# Side-chain swaps in a nanobody against a Sporolactobacillus LysR-family protein

The target is a LysR-family regulatory helix-turn-helix protein from Sporolactobacillus, or possibly one domain of it.

Target sequence: MTIDQLETFLAVVNNKGFRHASRKLFLTQPTVTTRIQMLERELNATLFIRSRRHFSLSNQGAVLLPYAQTILLLYHQAKEELRNA

Starting nanobody, numbered sequentially along the chain: QVQLQESGGGLVQAGGSLRLSCAASGRTFLTVATGWFRQAPGKEREFVAAISFNALIIKYVDSVKGRFTISRDNSKNTVYLEMNSLKPEDTAVYYCGAIQDVYSNGRSPSEYDYWGQGTQVTVSS

All structures and binding outcomes here are computational predictions, and none comes from an assay.

## Val32→Leu

Val32, in the binder's CDR1, rests against target Gln69. With leucine there, binding is expected to increase relative to the starting design.

Leu32 keeps that contact and also reaches target Leu10, so the longer side chain probably buries more hydrophobic surface. Binder Asp101 also gains packing against target Lys24. This variant becomes the parent sequence.

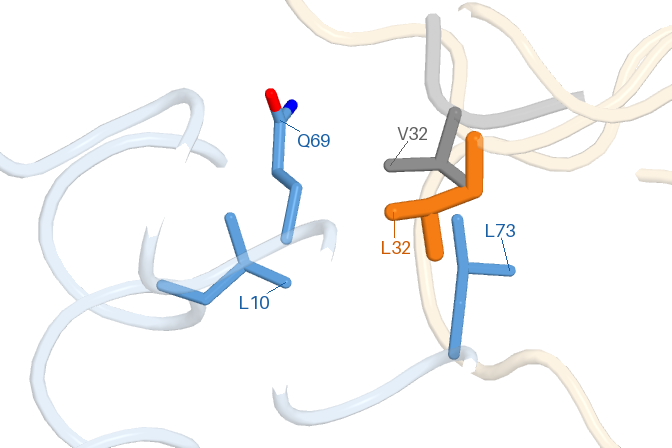
Val32→Leu, with the old side chain in gray, the new one in orange, and target Leu10, Gln69 and Leu73 in blue. In every panel, a dashed line is a polar contact in that particular model; some don't hold up in repeat predictions, and the text doesn't count them.

## Gln100→Ala

The binder's Gln100, in CDR3, hydrogen-bonds through its backbone to target Asn14. Predicted affinity is sharply down with alanine, and the parent sequence stays.

The variant yields no reliable bound structure, so there are no contacts to explain the drop.

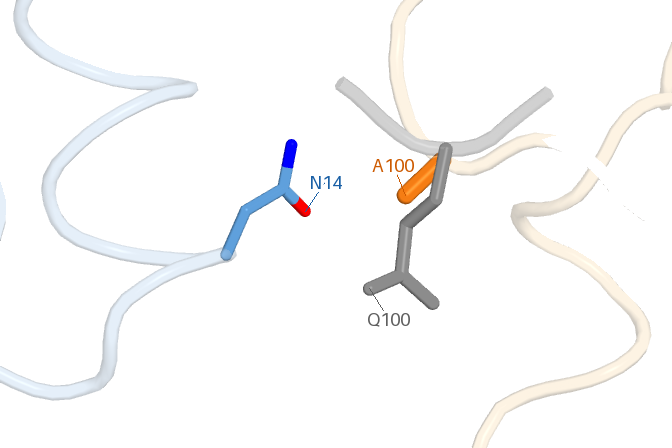
Gln100→Ala beside target Asn14.

## Tyr103→Trp

Binder Tyr103, also in CDR3, lies against target Leu73 and His76, and its backbone hydrogen-bonds to the histidine. The computed binding outlook for tryptophan is negative, so tyrosine stays.

Trp103 retains target Leu73 but loses both interactions with the histidine, and binder Asp101 stops packing against target Lys24. The larger ring may not sit as well along this helix.

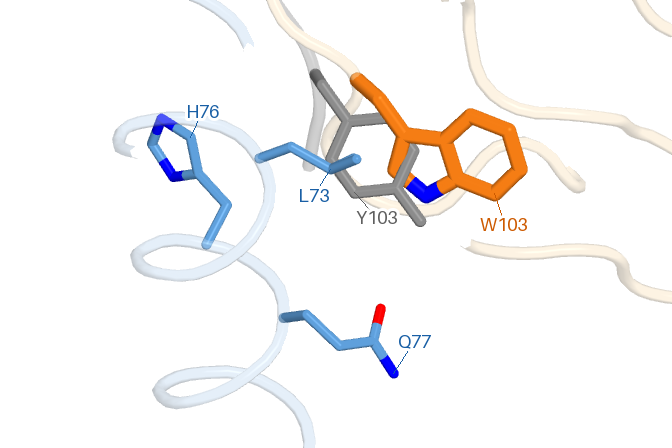
Tyr103→Trp with target Leu73, His76 and Gln77.

## Leu30→Ile

In CDR1, binder Leu30 only grazes target Val13, Asn14, Leu65 and Gln69. Once it becomes isoleucine, binding is expected to decrease, and the swap is dropped.

Ile30 settles against target Asn14, and binder Arg27 gains a hydrogen bond to that residue's backbone. These added contacts do not account for the loss.

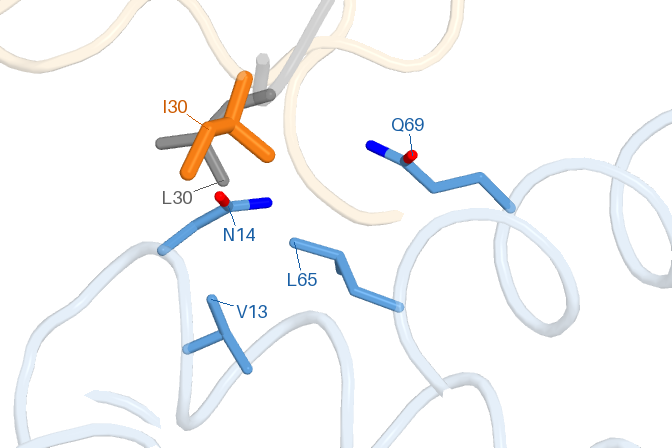
Leu30→Ile among target Val13, Asn14, Leu65 and Gln69.

## Thr31→Ile

The binder's next residue, Thr31, makes only glancing contact with target Gln69. Isoleucine sends predicted affinity up and joins Leu32 in the parent sequence.

Ile31 touches the target just as lightly, so the contacts leave the gain unexplained. An effect on the shape of CDR1 is one possibility.

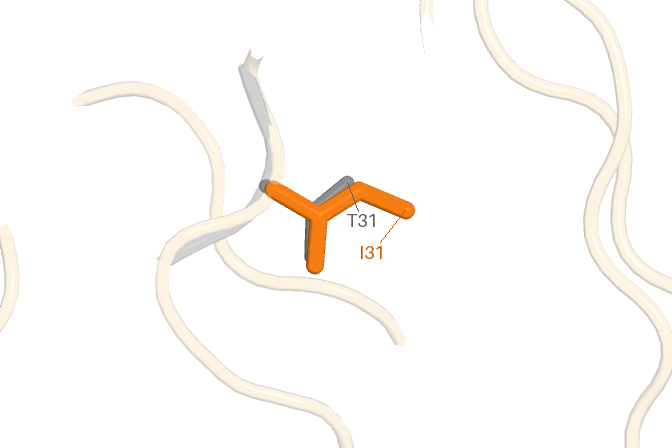
Thr31→Ile, with no target residue near enough to draw.

## Asn105→Pro

Binder Asn105, in CDR3, brushes target Glu80. With proline, the modelled binding outlook is strongly negative, and asparagine stays.

No dependable bound structure emerges. Proline restricts the backbone and removes an amide hydrogen, which could disrupt the loop even from a position with little direct contact.

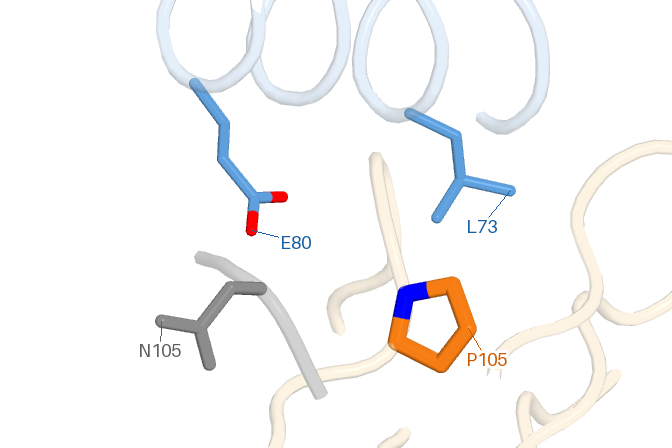
Asn105→Pro laid onto the earlier design's pose, with target Leu73 and Glu80.

## Gln100→Ala with Ile31 present

In the current parent sequence, Gln100 packs against target Asn14 as well as bonding to it through the backbone. With alanine, binding is expected to stay about level, and the swap is not adopted.

Ala100 loses the packing but keeps the hydrogen bond, while binder Asn105 moves against target Glu80. The earlier large penalty may reflect the different background or uncertainty in the prediction.

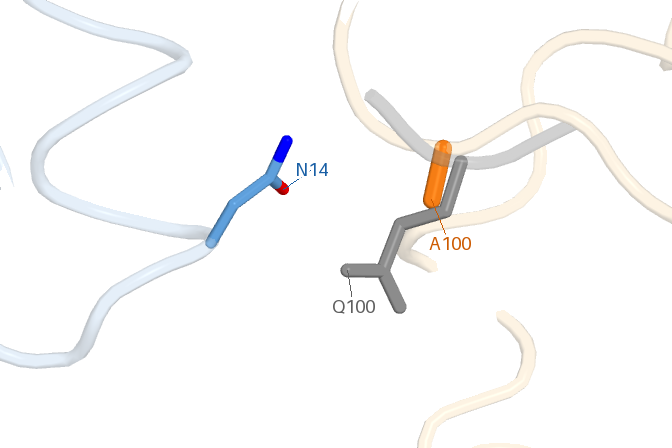
Gln100→Ala next to target Asn14.

## Phe29→Glu

Binder Phe29, in CDR1, sits against target Leu65 and hydrogen-bonds through its backbone to target Gln69. The predicted binding outlook for glutamate is positive, and Glu29 is carried forward with Ile31 and Leu32.

Both contacts survive, so neither appears to need an aromatic ring. In CDR3, Tyr103 gains a hydrogen bond to target Gln77 and Asn105 packs against target Glu80. The benefit may come from a small shift in how the whole nanobody sits.

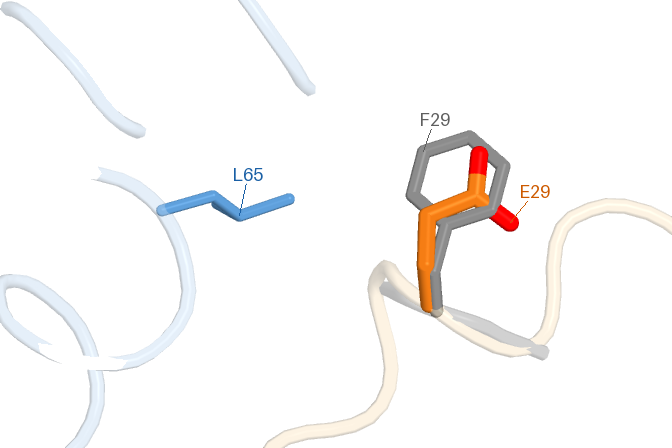
Phe29→Glu beside target Leu65.

## Leu30→Ile with Glu29 and Ile31 present

Binder Leu30, now between two swapped residues, still skims target Val13, Asn14, Leu65 and Gln69. Predicted affinity is essentially flat with isoleucine, so leucine stays.

Ile30 lightly touches only target Asn14 and Gln69. Binder Gln1 hydrogen-bonds to target Lys16, and binder Arg27 to the backbone of target Asn14, with no apparent net benefit.

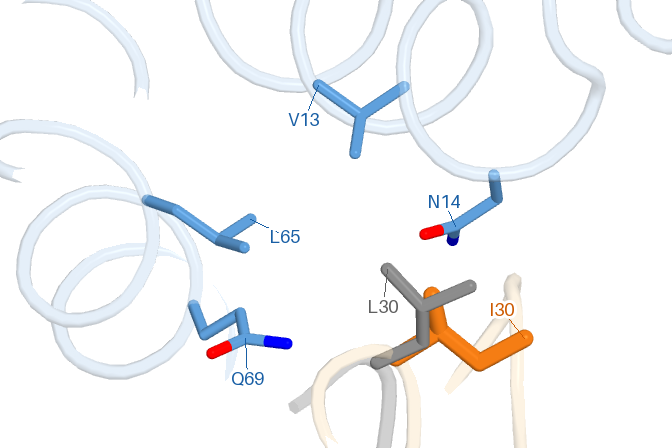
Leu30→Ile with target Val13, Asn14, Leu65 and Gln69.

## Ile99→Ala

Ile99, in the binder's CDR3, has no consistent contact with the target. Once it is trimmed to alanine, binding is expected to decrease, and the variant is set aside.

Ala99 has none either. Binder Leu32 picks up target Leu73, but binder Arg27 stops packing against target Lys16 and binder Tyr103 loses its bond to target Gln77. Isoleucine may support the loops from within the nanobody.

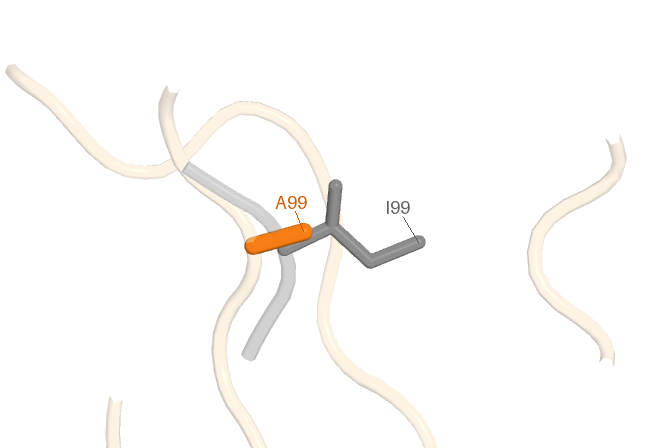
Ile99→Ala, with no target residue close enough to show.

## Tyr103→Arg

Binder Tyr103 now spans target Leu73 and His76 and hydrogen-bonds to target Gln77. Computed affinity is far down with arginine, leaving the parent sequence unchanged.

Of those partners, Arg103 keeps only His76. Binder Val102 gains target Leu72 and His76, and binder Asn105 bonds to target Glu80, but these do not compensate. A flexible, charged chain is probably a poor replacement for a ring lying over leucine.

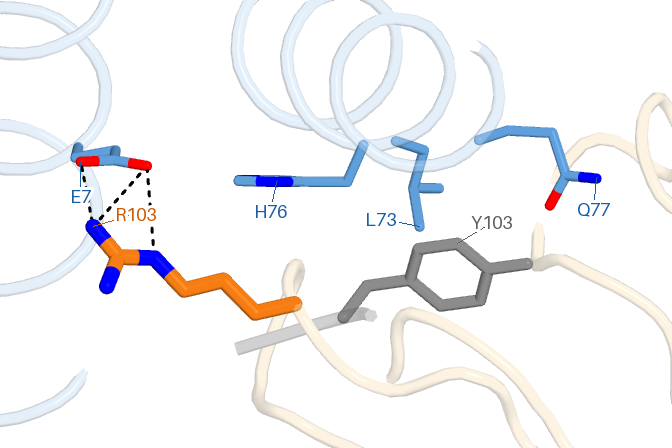
Tyr103→Arg with target Glu7, Leu73, His76 and Gln77.

## Leu30→Gly

This swap removes the side chain of binder Leu30, which loosely borders target Val13, Asn14, Leu65 and Gln69. The predicted binding outlook is negative, and leucine is retained.

Gly30 grazes target Leu10, Asn14 and Gln69. Binder Ile31 gains a backbone bond to target Gln69, binder Leu32 reaches target Leu73, and binder Tyr103 trades its bond to target Gln77 for a backbone bond to target His76. Glycine may leave CDR1 too flexible or poorly filled.

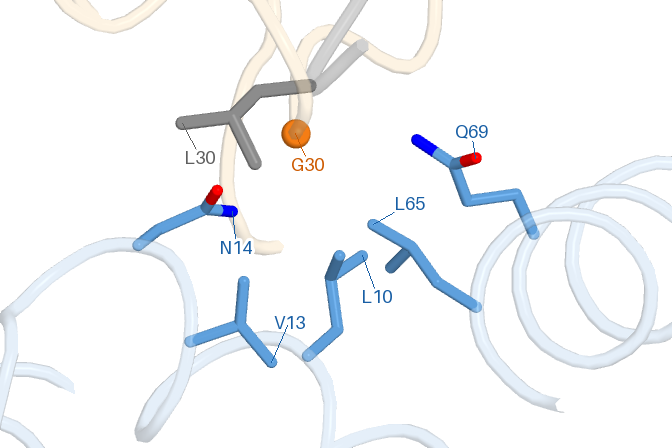
Leu30→Gly among target Leu10, Val13, Asn14, Leu65 and Gln69.

## Gln100→Ala with Glu29 and Ile31 present

Binder Gln100 still meets target Asn14 through packing and a backbone hydrogen bond. With alanine in this background, binding is expected to remain level with the parent sequence, which is kept.

The backbone bond persists, and binder Leu30 now packs against target Asn14, perhaps making up for the missing side chain.

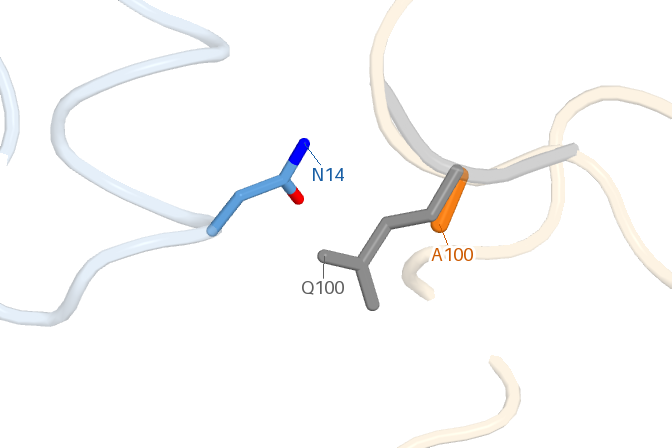
Gln100→Ala and target Asn14.

## Tyr103→His

Here a smaller ring replaces binder Tyr103, the partner of target Leu73, His76 and Gln77. Modelled affinity is steeply down, and the swap is discarded.

His103 makes only faint contact with target His76. Binder Leu32 gains target Leu73 and binder Val102 gains target Leu72 and His76, while binder Asp101 loses its bond to target Asn14. Histidine is probably too short and polar to cover tyrosine's patch.

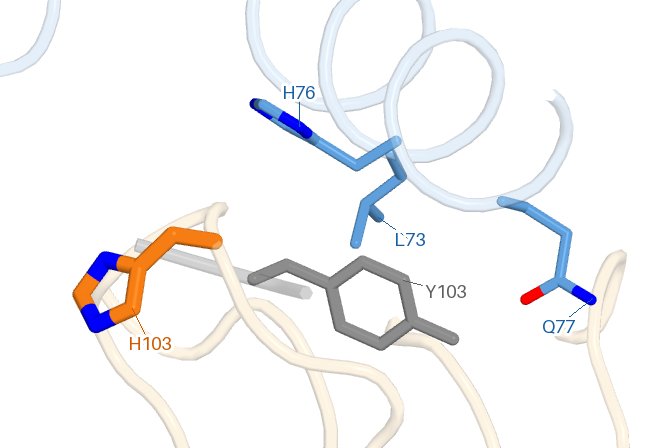
Tyr103→His with target Leu73, His76 and Gln77.

## Gly106→Phe

Gly106, in the binder's CDR3, makes no lasting target contact. The computed binding outlook for phenylalanine is strongly negative, so glycine stays.

Phe106 reaches target Leu73, but binder Tyr103 loses its bond to target Gln77 and binder Asn105 no longer packs against target Glu80. The ring may crowd its neighbors, or the loop may need glycine's backbone freedom.

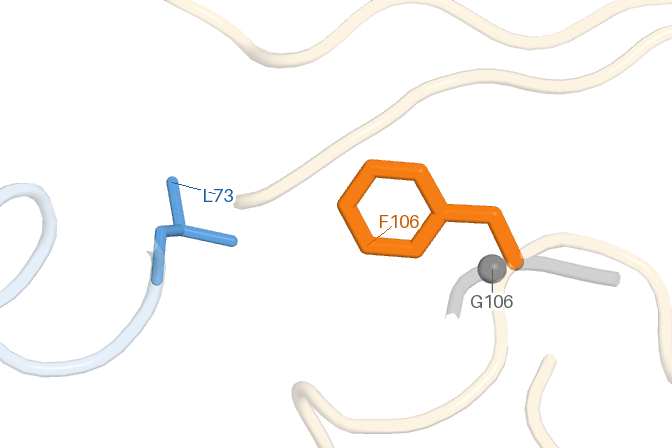
Gly106→Phe beside target Leu73.

## Asn54→Asp

In CDR2, binder Asn54 hydrogen-bonds to target Thr70. With aspartate, binding is expected to fall below that of the parent sequence, and the swap is dropped.

Asp54 keeps the bond, and binder Phe53 gains packing on the same threonine. However, binder Arg27 loses its packing with target Lys16, and binder Tyr103 its bond to target Gln77. Partly burying a charge beside a neutral partner may be the cost.

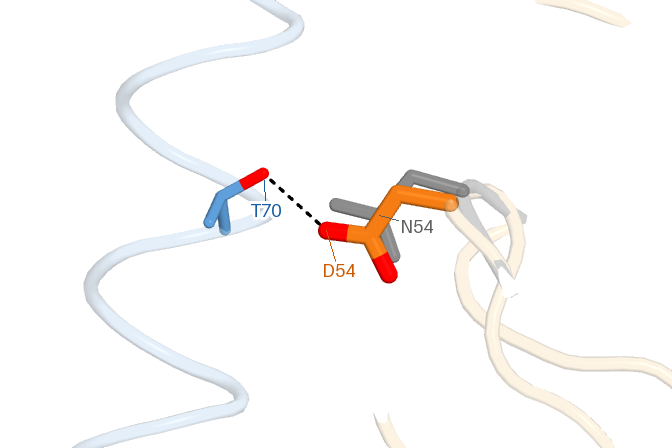
Asn54→Asp beside target Thr70.

## Phe53→Tyr

Binder Phe53, also in CDR2, lies across target Pro66, Gln69 and Leu73. Predicted affinity is down by a large margin with tyrosine, so phenylalanine stays.

Tyr53 keeps that packing and adds hydrogen bonds to target Thr70 and the backbone of target Pro66, while binder Tyr103 loses its bond to target Gln77. The contacts do not explain so large a drop, though stripping water from the hydroxyl may cost more than its bonds return.

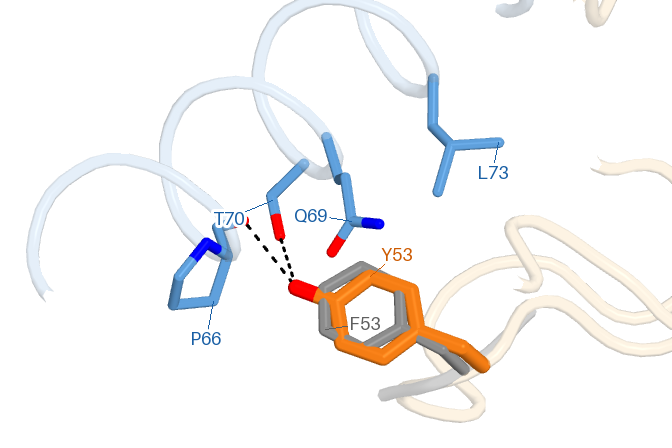
Phe53→Tyr with target Pro66, Gln69, Thr70 and Leu73.

## Gln100→Asn

This swap shortens binder Gln100, which rests against target Asn14 and bonds to it through the backbone. The modelled binding outlook is negative, and glutamine is kept.

Asn100 keeps only the backbone bond. Binder Tyr103 loses its bond to target Gln77, and binder Asn105 its packing with target Glu80. Since alanine is tolerated in this background, length alone is an unlikely cause; an amide nearer the backbone may disturb CDR3.

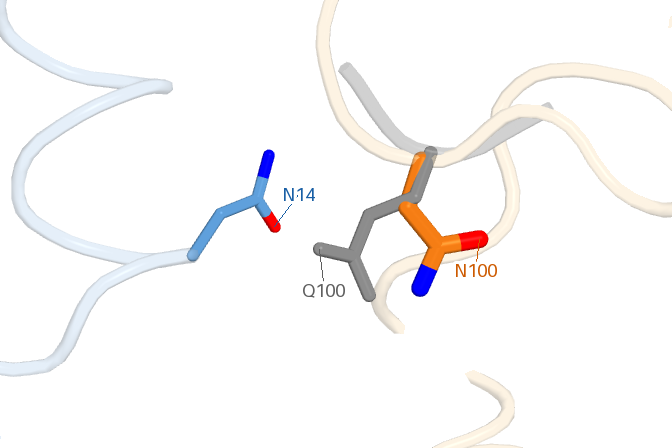
Gln100→Asn beside target Asn14.

## Leu32→Phe

Binder Leu32 nestles against target Leu10 and Gln69. Once it is enlarged to phenylalanine, binding is expected to decrease, and the parent sequence stands.

Phe32 keeps both partners and adds target Leu72, but CDR3 loses its Tyr103 bond to target Gln77 and its Asn105 packing with target Glu80. Leucine plausibly fills a space that valine underfills and phenylalanine crowds.

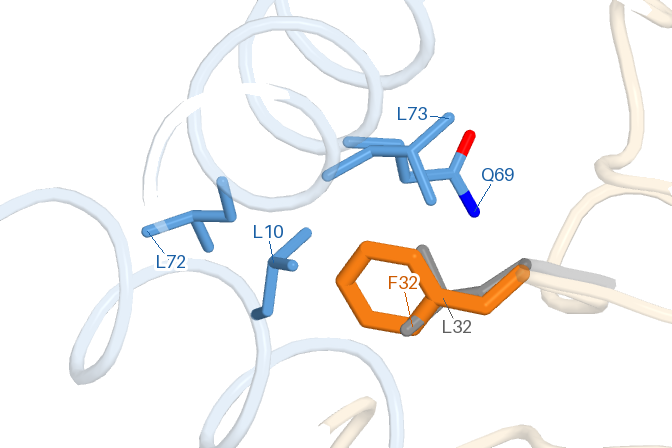
Leu32→Phe with target Leu10, Gln69, Leu72 and Leu73.

## The final design: Phe29→Glu/Thr31→Ile/Val32→Leu

The best design carries these three CDR1 swaps. It is predicted to bind far better than the starting nanobody, with moderate confidence in the modelled interface.

Final sequence: QVQLQESGGGLVQAGGSLRLSCAASGRTELILATGWFRQAPGKEREFVAAISFNALIIKYVDSVKGRFTISRDNSKNTVYLEMNSLKPEDTAVYYCGAIQDVYSNGRSPSEYDYWGQGTQVTVSS

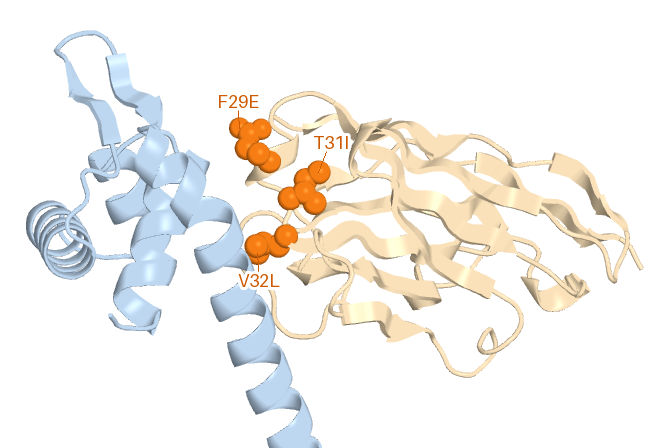
The final complex, with the target in pale blue, the binder in pale orange, and the Phe29→Glu/Thr31→Ile/Val32→Leu side chains as orange spheres.

## What this target wants from a binder

The predictions favor closely fitted side chains along the target helix from Leu65 to Glu80. Binder Phe53, Ile57 and Tyr103 gather around target Leu73, with phenylalanine preferred to tyrosine at 53, and tyrosine to tryptophan, arginine or histidine at 103. Neutral binder Asn54 suits target Thr70. Salt bridges join binder Lys59 to target Glu80 and binder Asp101 to target Lys24, although no swap tests these or Ile57.

In the binder's CDR1, the predictions favor a medium-sized aliphatic residue at 32 that reaches target Leu10, along with glutamate at 29, leucine at 30 and isoleucine at 31. Binder position 100 bonds to target Asn14 through its backbone, and glutamine is the safest choice there, since alanine is at best neutral and asparagine is unfavorable.

The predictions argue against proline at binder position 105, a bulky ring at 106, and trimming Ile99 or Leu30, even though these residues have limited contact with the target. Extra local contacts are no guarantee of better predicted binding, especially when they come at the expense of CDR3's hold on the target helix.